# Editing a helical minibinder against a Band 7 protein

A tyrosine sits on a helix of the target, a Band 7 domain-containing protein from Bacteroidales, close to a set of strands. A 77-residue minibinder spans this site with two helices.

Target sequence: MEPLEFGKFIVQLINLFWERLICCTVCDKGQAIIKKRLGYPIKWRTKAGLYWKIPFIDVFDKVDIRKKYSQFNAHSFYESQNVNGVLIPYNILVDFQAEYQIVNPLGIYEANGLRDGEDIVISFISNIIHSQISILVKEKGLELSYIDVDTLFNQLPQKLQKEKYTDDKEKEFDDDFRKRKRAVVKIEDCFTINEVVLTSFDKSISIRTTI

Starting binder: DDEKEFYRKMLKNFQKDYKVMKRNLKKLKKKLKEDEDGDGDDDDEDIRKMRKQRAKNLKKQIKKLEQEMEILKKLIQ

This is the structural model for those sequences.
């Protein structure tokens, strides 16, 4: 092993040891900090500032709670409508974008880990919005238009609005941690949908007819 | 005849959609211009990127709708 490569290796070891000795961290704006003790989450905070831990026992995990955007493609709705004795099949294809924000990072990430937590939020958003479009498609049928879906999406955030977790909710959780029955938190209450925007609407009508 | 009346209803609905799509594009272009003027001073590249993509998609849909309306006009005549 060359002396330079050995020196780099030693610096890496020192950095790893130093990271474990550090008893504080800074929470930036737009982050939440989860303090874990011996693998278990004991506290979380969303306010920017300096936070302390017991070295070697506590671990900080940082979670991004800023507004996030996702594109949802290929929501297909295959239906048929009887018009004057003629069955007309049609297909509705909808793409949309959603702006969302995590308001309770502990509820999302405790059960699913940091990586998988966003995937489950995305899946819930997709399912919720797909269900709302499906109701509209069944209601309007062949007369479903861009305006109908655009109107639904403009109203959807307020329709789905949930109370945010706040610093007050953090205190309630922290106070109960040692003695508690952990309240079951629904995943859909752990995030907000701030905006839904229709990006593509396509309606295809088949010419085939049946009695 | 009944077939032409169906096409007329369809064209009328497409014309309403066209009007709303153009309005939404105008609003989106206004937001994009505000972002360029720098008064927001935000580093939020993701928001700008998403708004640009929305505008591009909406322009494509407007062009597609124009083509479909033209086809319907021919079918009515």
């Amino acid at each position: 092993m060359e002396p330079l490569e050995f020196g780099k290796f030693i610096v890496q070891l020192i950095n790893l040891f130093w990271e474990r000795l550090i008893c504080c961290t800074v929470c930036d704006k737009g982050q939440a900090i989860i303090k874990k003790r011996l693998g278990y989450p004991i506290k979380w905070r969303t306010k920017a500032g300096l936070y302390w831990k017991i070295p070697f026992i506590d671990v900080f995990d940082k979670v991004d709670i800023r507004k996030k955007y996702s594109q949802f493609n290929a929501h297909s709705f295959y239906e048929s409508q009887n018009v004057n004795g003629v069955l007309i099949p049609y297909n509705i294809l909808v793409d949309f974008q959603a702006e969302y924000q995590i308001v309770n990072p502990l509820g999302i990430y405790e059960a699913n880990g940091l990586r998988d937590g966003e995937d489950i939020v995305i899946s819930f958003i997709s399912n919720i919005i797909h269900s709302q479009i499906s109701i509209l498609v069944k209601e309007k049928g062949l007369e479903l238009s861009y305006i109908d879906v655009d109107t639904l999406f403009n109203q959807l955030p307020q329709k789905l609005q949930k109370e945010k977790y706040t610093d007050d909710k953090e205190k309630e959780f922290d106070d109960d941690f040692r003695k508690r029955k952990r309240a079951v938190v629904k995943i859909e209450d752990c995030f907000t949908i701030n905006e839904v925007v229709l990006t593509s609407f396509d309606k295809s009508i088949s010419i085939r007819t049946t009695i | 005849d009944d077939e032409k009346e169906f096409y007329r209803k369809m064209l009328k609905n497409f014309q309403k959609d066209y009007k709303v799509m153009k309005r939404n594009l105008k609003k989106l272009k206004k937001k994009l211009k505000e972002d360029e003027d720098g008064d927001g001073d935000d580093d939020d590249e993701d928001i700008r990127k998403m708004r640009k993509q929305r505008a591009k998609n909406l322009k494509k849909q407007i062009k597609k709708l124009e083509q479909e309306m033209e086809i319907l006009k021919k079918l009515i005549q």

All structures and binding outcomes here are computed, and none has been measured.

Each step edits the binder and is compared with the parent, the best design so far. Edits carry forward only when the variant becomes the new parent.

## Step 1: Lys16Arg

Problem: Lys16, in the first helix, grazes the target's Ile147. Is Lys16Arg predicted to improve binding?

Solution: No, it is roughly neutral. Arginine brushes target Ser145 and Ile147, apparently keeping the charge without adding a firm contact.

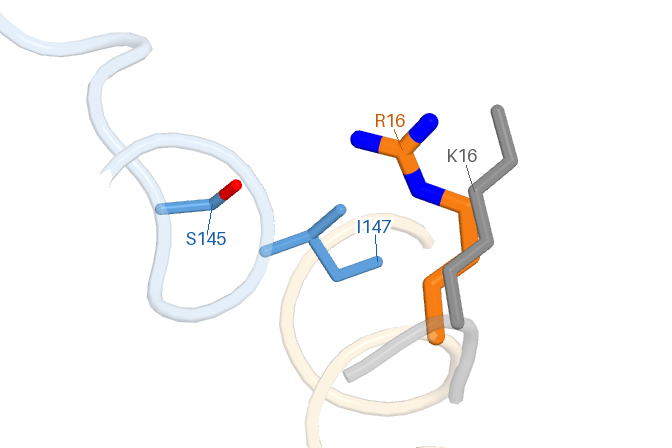
Lys16Arg near target Ser145 and Ile147, with the old side chain gray, the new one orange and target residues blue. Each close-up shows one of several predicted models, with close polar atoms joined by dashes; only those that persist from model to model count as bonds in the text.

## Step 2: Arg54Met and Gln61Thr

Problem: In the second helix, Arg54 rests on target Gln97 and Val197, while Gln61 hydrogen-bonds to target Ser200 and the Phe201 backbone. Indicate whether Arg54Met with Gln61Thr raises, lowers or preserves predicted binding.

Solution: The pair lowers it, and the binder cannot be placed reliably. Threonine may be too short to reach the strand, though neither edit is tested alone.

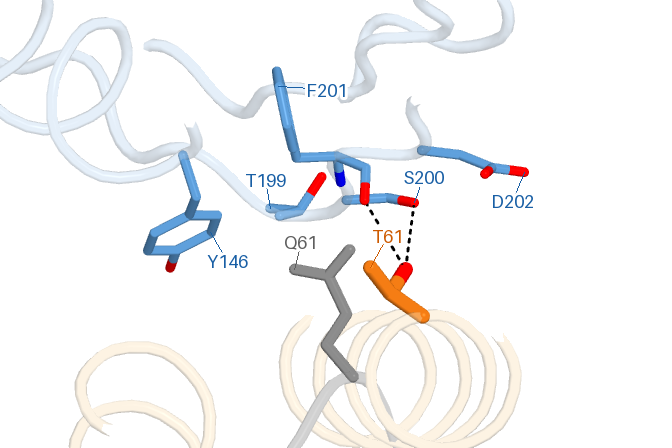
Gln61Thr near target Thr199, Ser200, Phe201 and Asp202.

## Step 3: Met10Ser and Lys16Tyr

Problem: Met10 and Lys16, in the first helix, lightly touch target Ile205 and Ile147, respectively. Which way does predicted binding move with Met10Ser and Lys16Tyr?

Solution: Sharply downward, with no dependable binding arrangement. Such faint original contacts do not explain the drop.

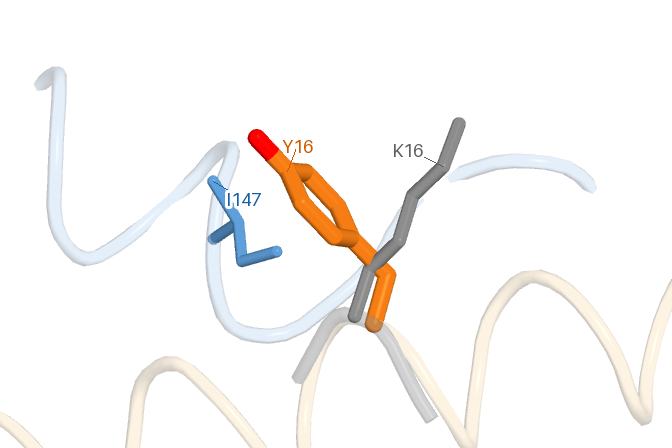
Lys16Tyr beside target Ile147.

## Step 4: Val20Tyr and Asn57Lys

Problem: Val20, in the first helix, lies against target Tyr146 and Ile147. Asn57, in the second, skims target Thr199. With Val20Tyr and Asn57Lys, would the modelled complex be more or less stable?

Solution: Much more stable, and this becomes the parent. Tyr20 keeps valine's contacts and hydrogen-bonds to target Asp150. Lys57 hydrogen-bonds to target Gln71 and leans on Thr199. Together, the longer side chains seem to outweigh the loss of the binder's Asn24 hydrogen bonds and Ile47 packing.

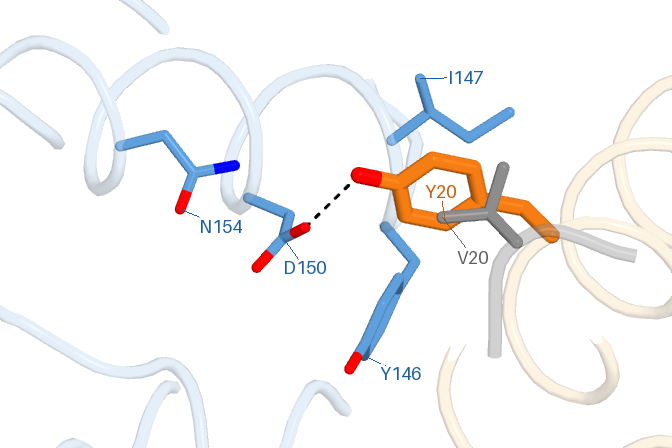
Val20Tyr with target Tyr146, Ile147, Asp150 and Asn154.

## Step 5: Glu3Val and Lys57Tyr

Problem: Glu3, at the start of the first helix, grazes target Ile211, and Lys57 bonds to target Gln71. Are Glu3Val and Lys57Tyr expected to improve binding?

Solution: No, they make it worse. Val3 has no lasting contact, and Tyr57 rests on target Thr199 without the hydrogen bond, a plausible cost.

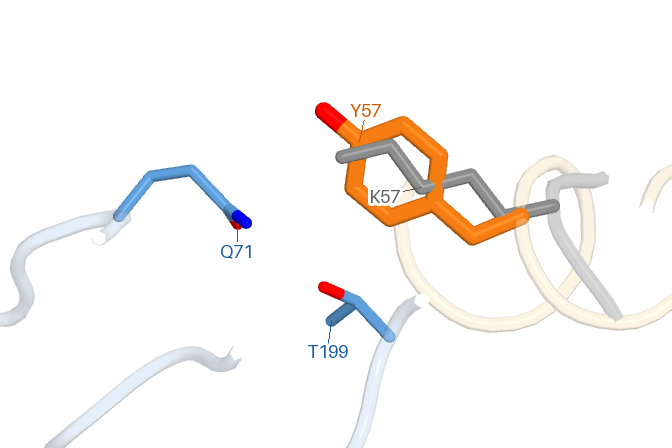
Lys57Tyr near target Gln71 and Thr199.

## Step 6: Ile47Lys

Problem: Ile47, in the second helix, now only brushes target Tyr69. Indicate whether Ile47Lys raises, lowers or preserves predicted binding.

Solution: It raises it, giving a new parent. Lysine lies along target Tyr69 and forms a salt bridge with Glu99. A carbon chain with a positive tip likely suits this aromatic ring with acidic neighbors. The binder's Asp46 also settles against the ring, while Arg54 loses a hydrogen bond to target Gln97.

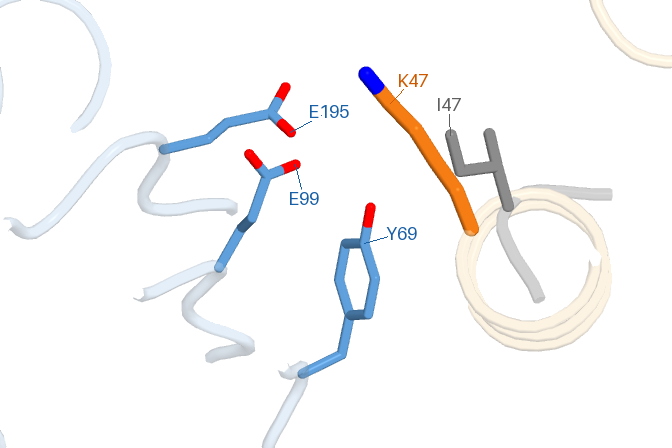
Ile47Lys with target Tyr69, Glu99 and Glu195.

## Step 7: Glu68Asp

Problem: Glu68, late in the second helix, is near the similarly charged target Asp202. Which way does predicted binding move with Glu68Asp?

Solution: It stays about flat. The shorter aspartate withdraws from the target, suggesting that the repulsion costs little.

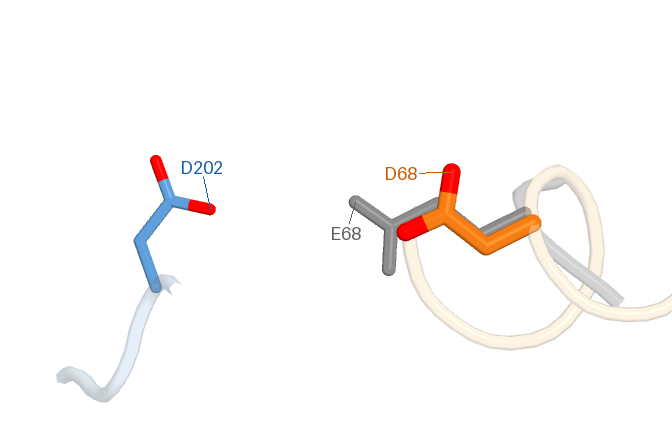
Glu68Asp near target Asp202.

## Step 8: Phe14Tyr and Met50Asp

Problem: Phe14, in the first helix, skims target Lys203. Met50, in the second, covers target Tyr69 and Gln97. With Phe14Tyr and Met50Asp, would the modelled complex be more or less stable?

Solution: About equally stable. Tyr14 lightly meets target Lys203 and Ile205, while Asp50 keeps only the Tyr69 contact. Methionine therefore seems dispensable, unless the edits offset each other.

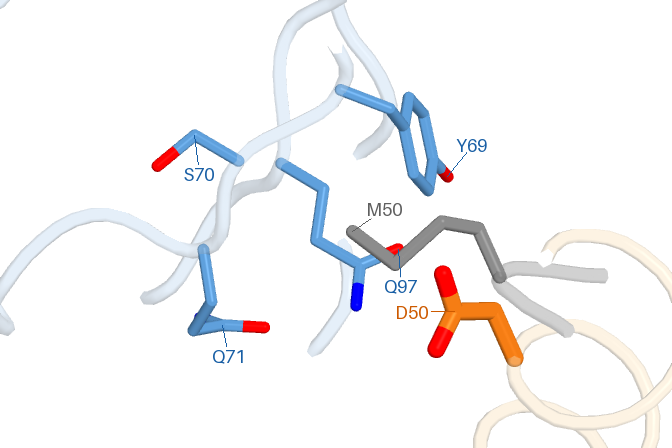
Met50Asp with target Tyr69, Ser70, Gln71 and Gln97.

## Step 9: Asp17Met and Met50Ile

Problem: Asp17, in the first helix, hydrogen-bonds to the backbone of target Tyr146 and Ile147. Met50 rests on target Tyr69 and Gln97. Are Asp17Met and Met50Ile predicted to improve binding?

Solution: No, they make it far worse, leaving the binder's position uncertain. Methionine cannot replace a carboxylate's bonds to backbone NH groups, making Asp17Met the likelier cause, although the branched Ile50 may contribute.

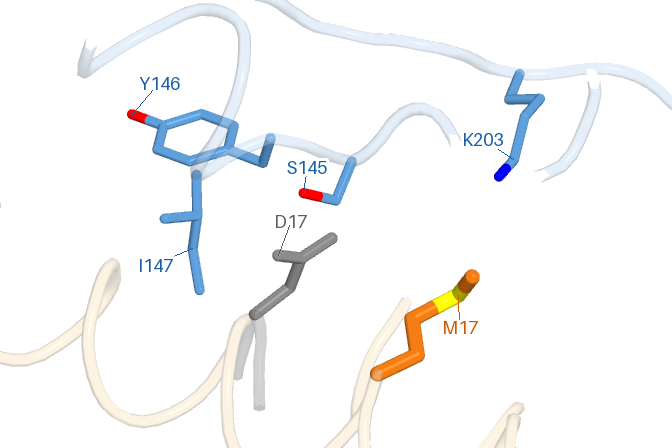
Asp17Met, laid onto the parent's pose, near target Ser145, Tyr146, Ile147 and Lys203.

## Step 10: Leu58Phe

Problem: Leu58, in the second helix, just reaches target Tyr146. Indicate whether Leu58Phe raises, lowers or preserves predicted binding.

Solution: It lowers it. Phenylalanine presses on target Tyr146 and Thr199, and more packing appears elsewhere, so the contacts do not explain the decline.

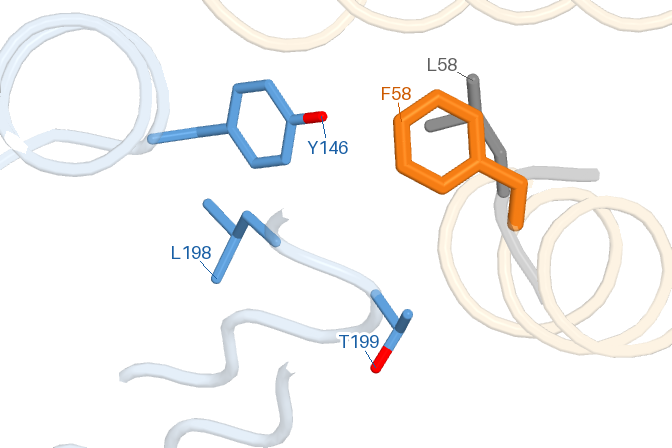
Leu58Phe with target Tyr146, Leu198 and Thr199.

## Step 11: Lys47Arg and Lys57Trp

Problem: Lys47 engages target Tyr69 and Glu99, and Lys57 hydrogen-bonds to target Gln71. Which way does predicted binding move with Lys47Arg and Lys57Trp?

Solution: Downward. Arg47 makes no persistent contact despite its charge. Trp57 lies against target Gln71 and Thr199 without the hydrogen bond. Either lost polar link could be responsible.

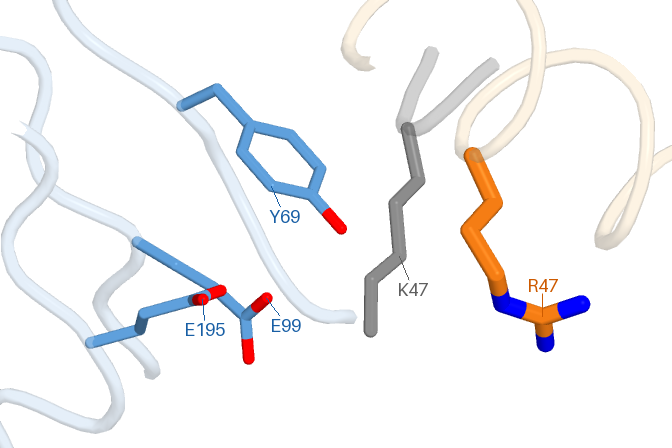
Lys47Arg near target Tyr69, Glu99 and Glu195.

## Step 12: Tyr20Phe and Asp44Asn

Problem: Tyr20 rests on the target helix and bonds to its Asp150. Asp44, early in the second helix, grazes target Tyr69. With Tyr20Phe and Asp44Asn, would the modelled complex be more or less stable?

Solution: Less stable. Phe20 keeps the packing but lacks the hydroxyl for the bond, and Asn44 loses touch with the target. The hydroxyl may matter, though it is not tested alone.

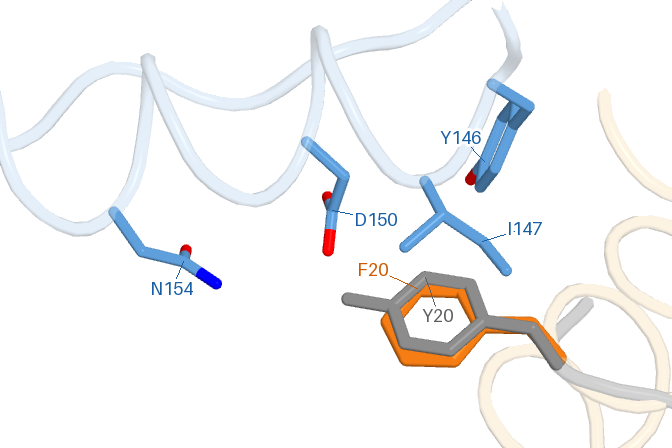
Tyr20Phe with target Tyr146, Ile147, Asp150 and Asn154.

## Step 13: Asn24Lys and Leu58Thr

Problem: In this parent, the first helix's Asn24 hydrogen-bonds to target Asp150, and Leu58 brushes target Tyr146. Are Asn24Lys and Leu58Thr expected to improve binding?

Solution: No, they make it far worse, and no trustworthy placement emerges. Threonine is smaller than leucine and less suited to helices, so it may unsettle the binder.

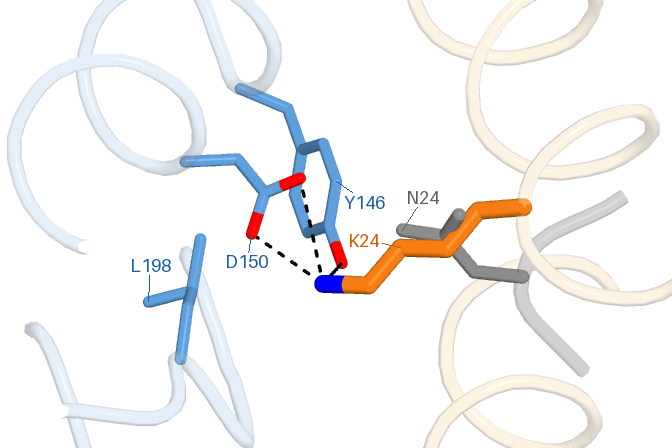
Asn24Lys near target Tyr146, Asp150 and Leu198.

## Step 14: Lys9Glu and Tyr20His

Problem: Lys9, in the first helix, forms a salt bridge with target Glu143. Tyr20 bonds to target Asp150. Indicate whether Lys9Glu with Tyr20His raises, lowers or preserves predicted binding.

Solution: The pair lowers it. Glu9 loses the bridge, while His20 keeps both the packing and the hydrogen bond. The charge reversal or the smaller ring could be the cause.

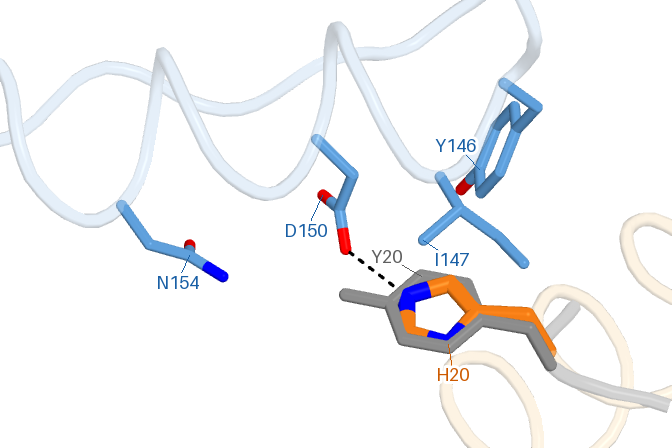
Tyr20His with target Tyr146, Ile147, Asp150 and Asn154.

## Step 15: Asn24Lys and Arg54Asn

Problem: Asn24 hydrogen-bonds to target Asp150, and Arg54 lies across target Gln97 and Val197. Which way does predicted binding move with Asn24Lys and Arg54Asn?

Solution: Upward, and this becomes the parent. Lys24 forms a salt bridge with target Asp150, and both rests on and hydrogen-bonds to Tyr146. Asn54 hydrogen-bonds to target Gln97. These polar matches seem to outweigh losses elsewhere, including the salt bridge from the binder's Lys9. Since Asn24Lys also appears in step 13, suspicion there shifts to Leu58Thr.

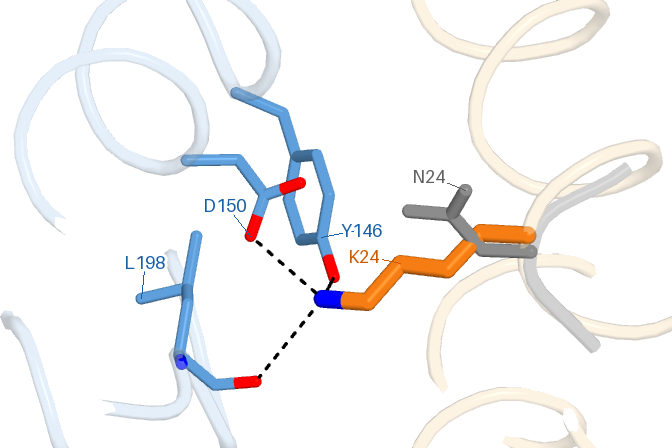
Asn24Lys with target Tyr146, Asp150 and Leu198.

## Step 16: Lys24Ile and Asp42Glu

Problem: Lys24 engages target Tyr146 and Asp150, while Asp42, early in the second helix, has no regular target partner. With Lys24Ile and Asp42Glu, would the modelled complex be more or less stable?

Solution: Less stable. Ile24 merely grazes target Asp150, and Glu42 stays out of contact. Losing lysine's salt bridge and hydrogen bond is the likeliest reason.

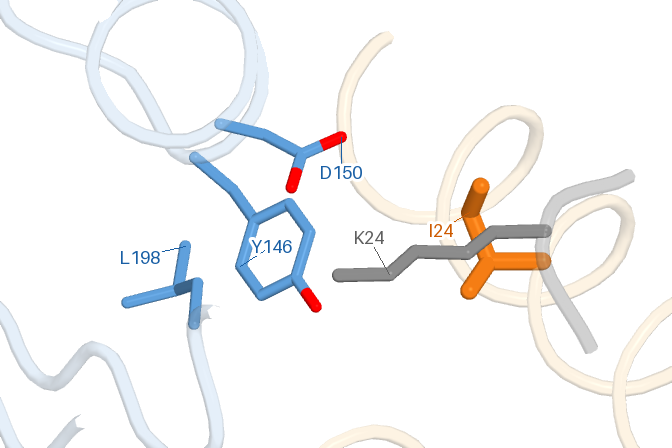
Lys24Ile near target Tyr146, Asp150 and Leu198.

## Step 17: Lys64Arg

Problem: Lys64, in the second helix, forms a salt bridge with target Asp202. Is Lys64Arg predicted to improve binding?

Solution: No, it is roughly neutral. Arginine does not maintain the bridge, which suggests that this pairing contributes little.

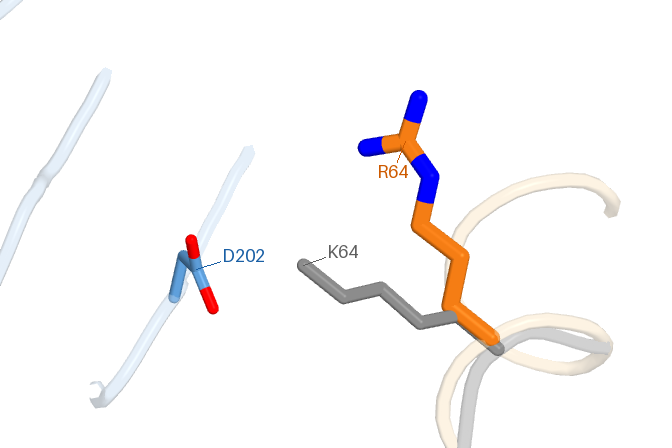
Lys64Arg near target Asp202.

## Step 18: Lys73Arg

Problem: Lys73, near the end of the second helix, makes no consistent target contact. Indicate whether Lys73Arg raises, lowers or preserves predicted binding.

Solution: It roughly preserves it. Arginine also stays clear of the target and keeps the same charge.

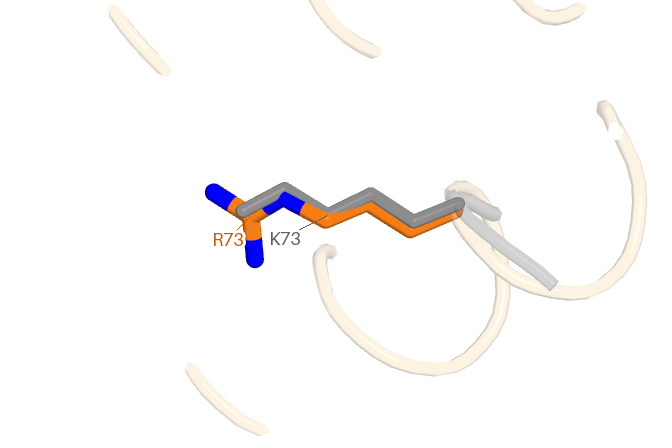
Lys73Arg, with no target residue close enough to be drawn.

## The final design

The best design comes from step 15 and carries Val20Tyr, Asn24Lys, Ile47Lys, Arg54Asn and Asn57Lys. It is predicted to bind far better than the start, with a confidently modelled interface.

Final binder: DDEKEFYRKMLKNFQKDYKYMKRKLKKLKKKLKEDEDGDGDDDDEDKRKMRKQNAKKLKKQIKKLEQEMEILKKLIQ

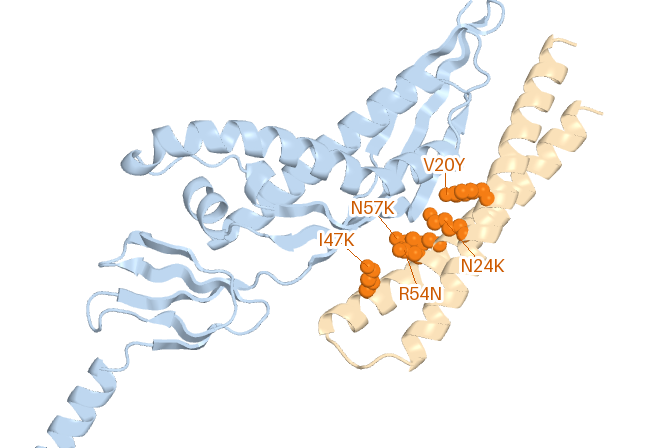
The final complex, with the target pale blue, the binder pale orange and side chains that differ from the start as orange spheres.

## What this target wants from a binder

At the target helix bearing Tyr146, Ile147 and Asp150, the predictions favor packing combined with hydrogen bonds. The binder supplies Asp17 for the backbone, Tyr20 and Lys24 for Asp150, and Met21 against Tyr146. Nearby, the binder's Phe6 and Met10 offer nonpolar side chains to target Ile88, Leu142 and Ile205.

Along the strands, the predictions favor polar side chains of suitable reach. Lys47, the only gain isolated by a single edit, lies on target Tyr69 and finally pairs with Glu99 and Glu195. Asn54 bonds to target Gln97, and Gln61 to the backbone of target Thr199 and Phe201. Lys57 fares better than the variants with rings there, although it is not among the final design's main contacts.

The predictions argue against replacing Leu58 with phenylalanine or threonine, and against nonpolar replacements at binder positions 17, 20 and 24, though most of this evidence comes from paired edits. Conservative swaps at 16, 64, 68 and 73 change little. Neither extra packing nor the same charge guarantees a predicted gain.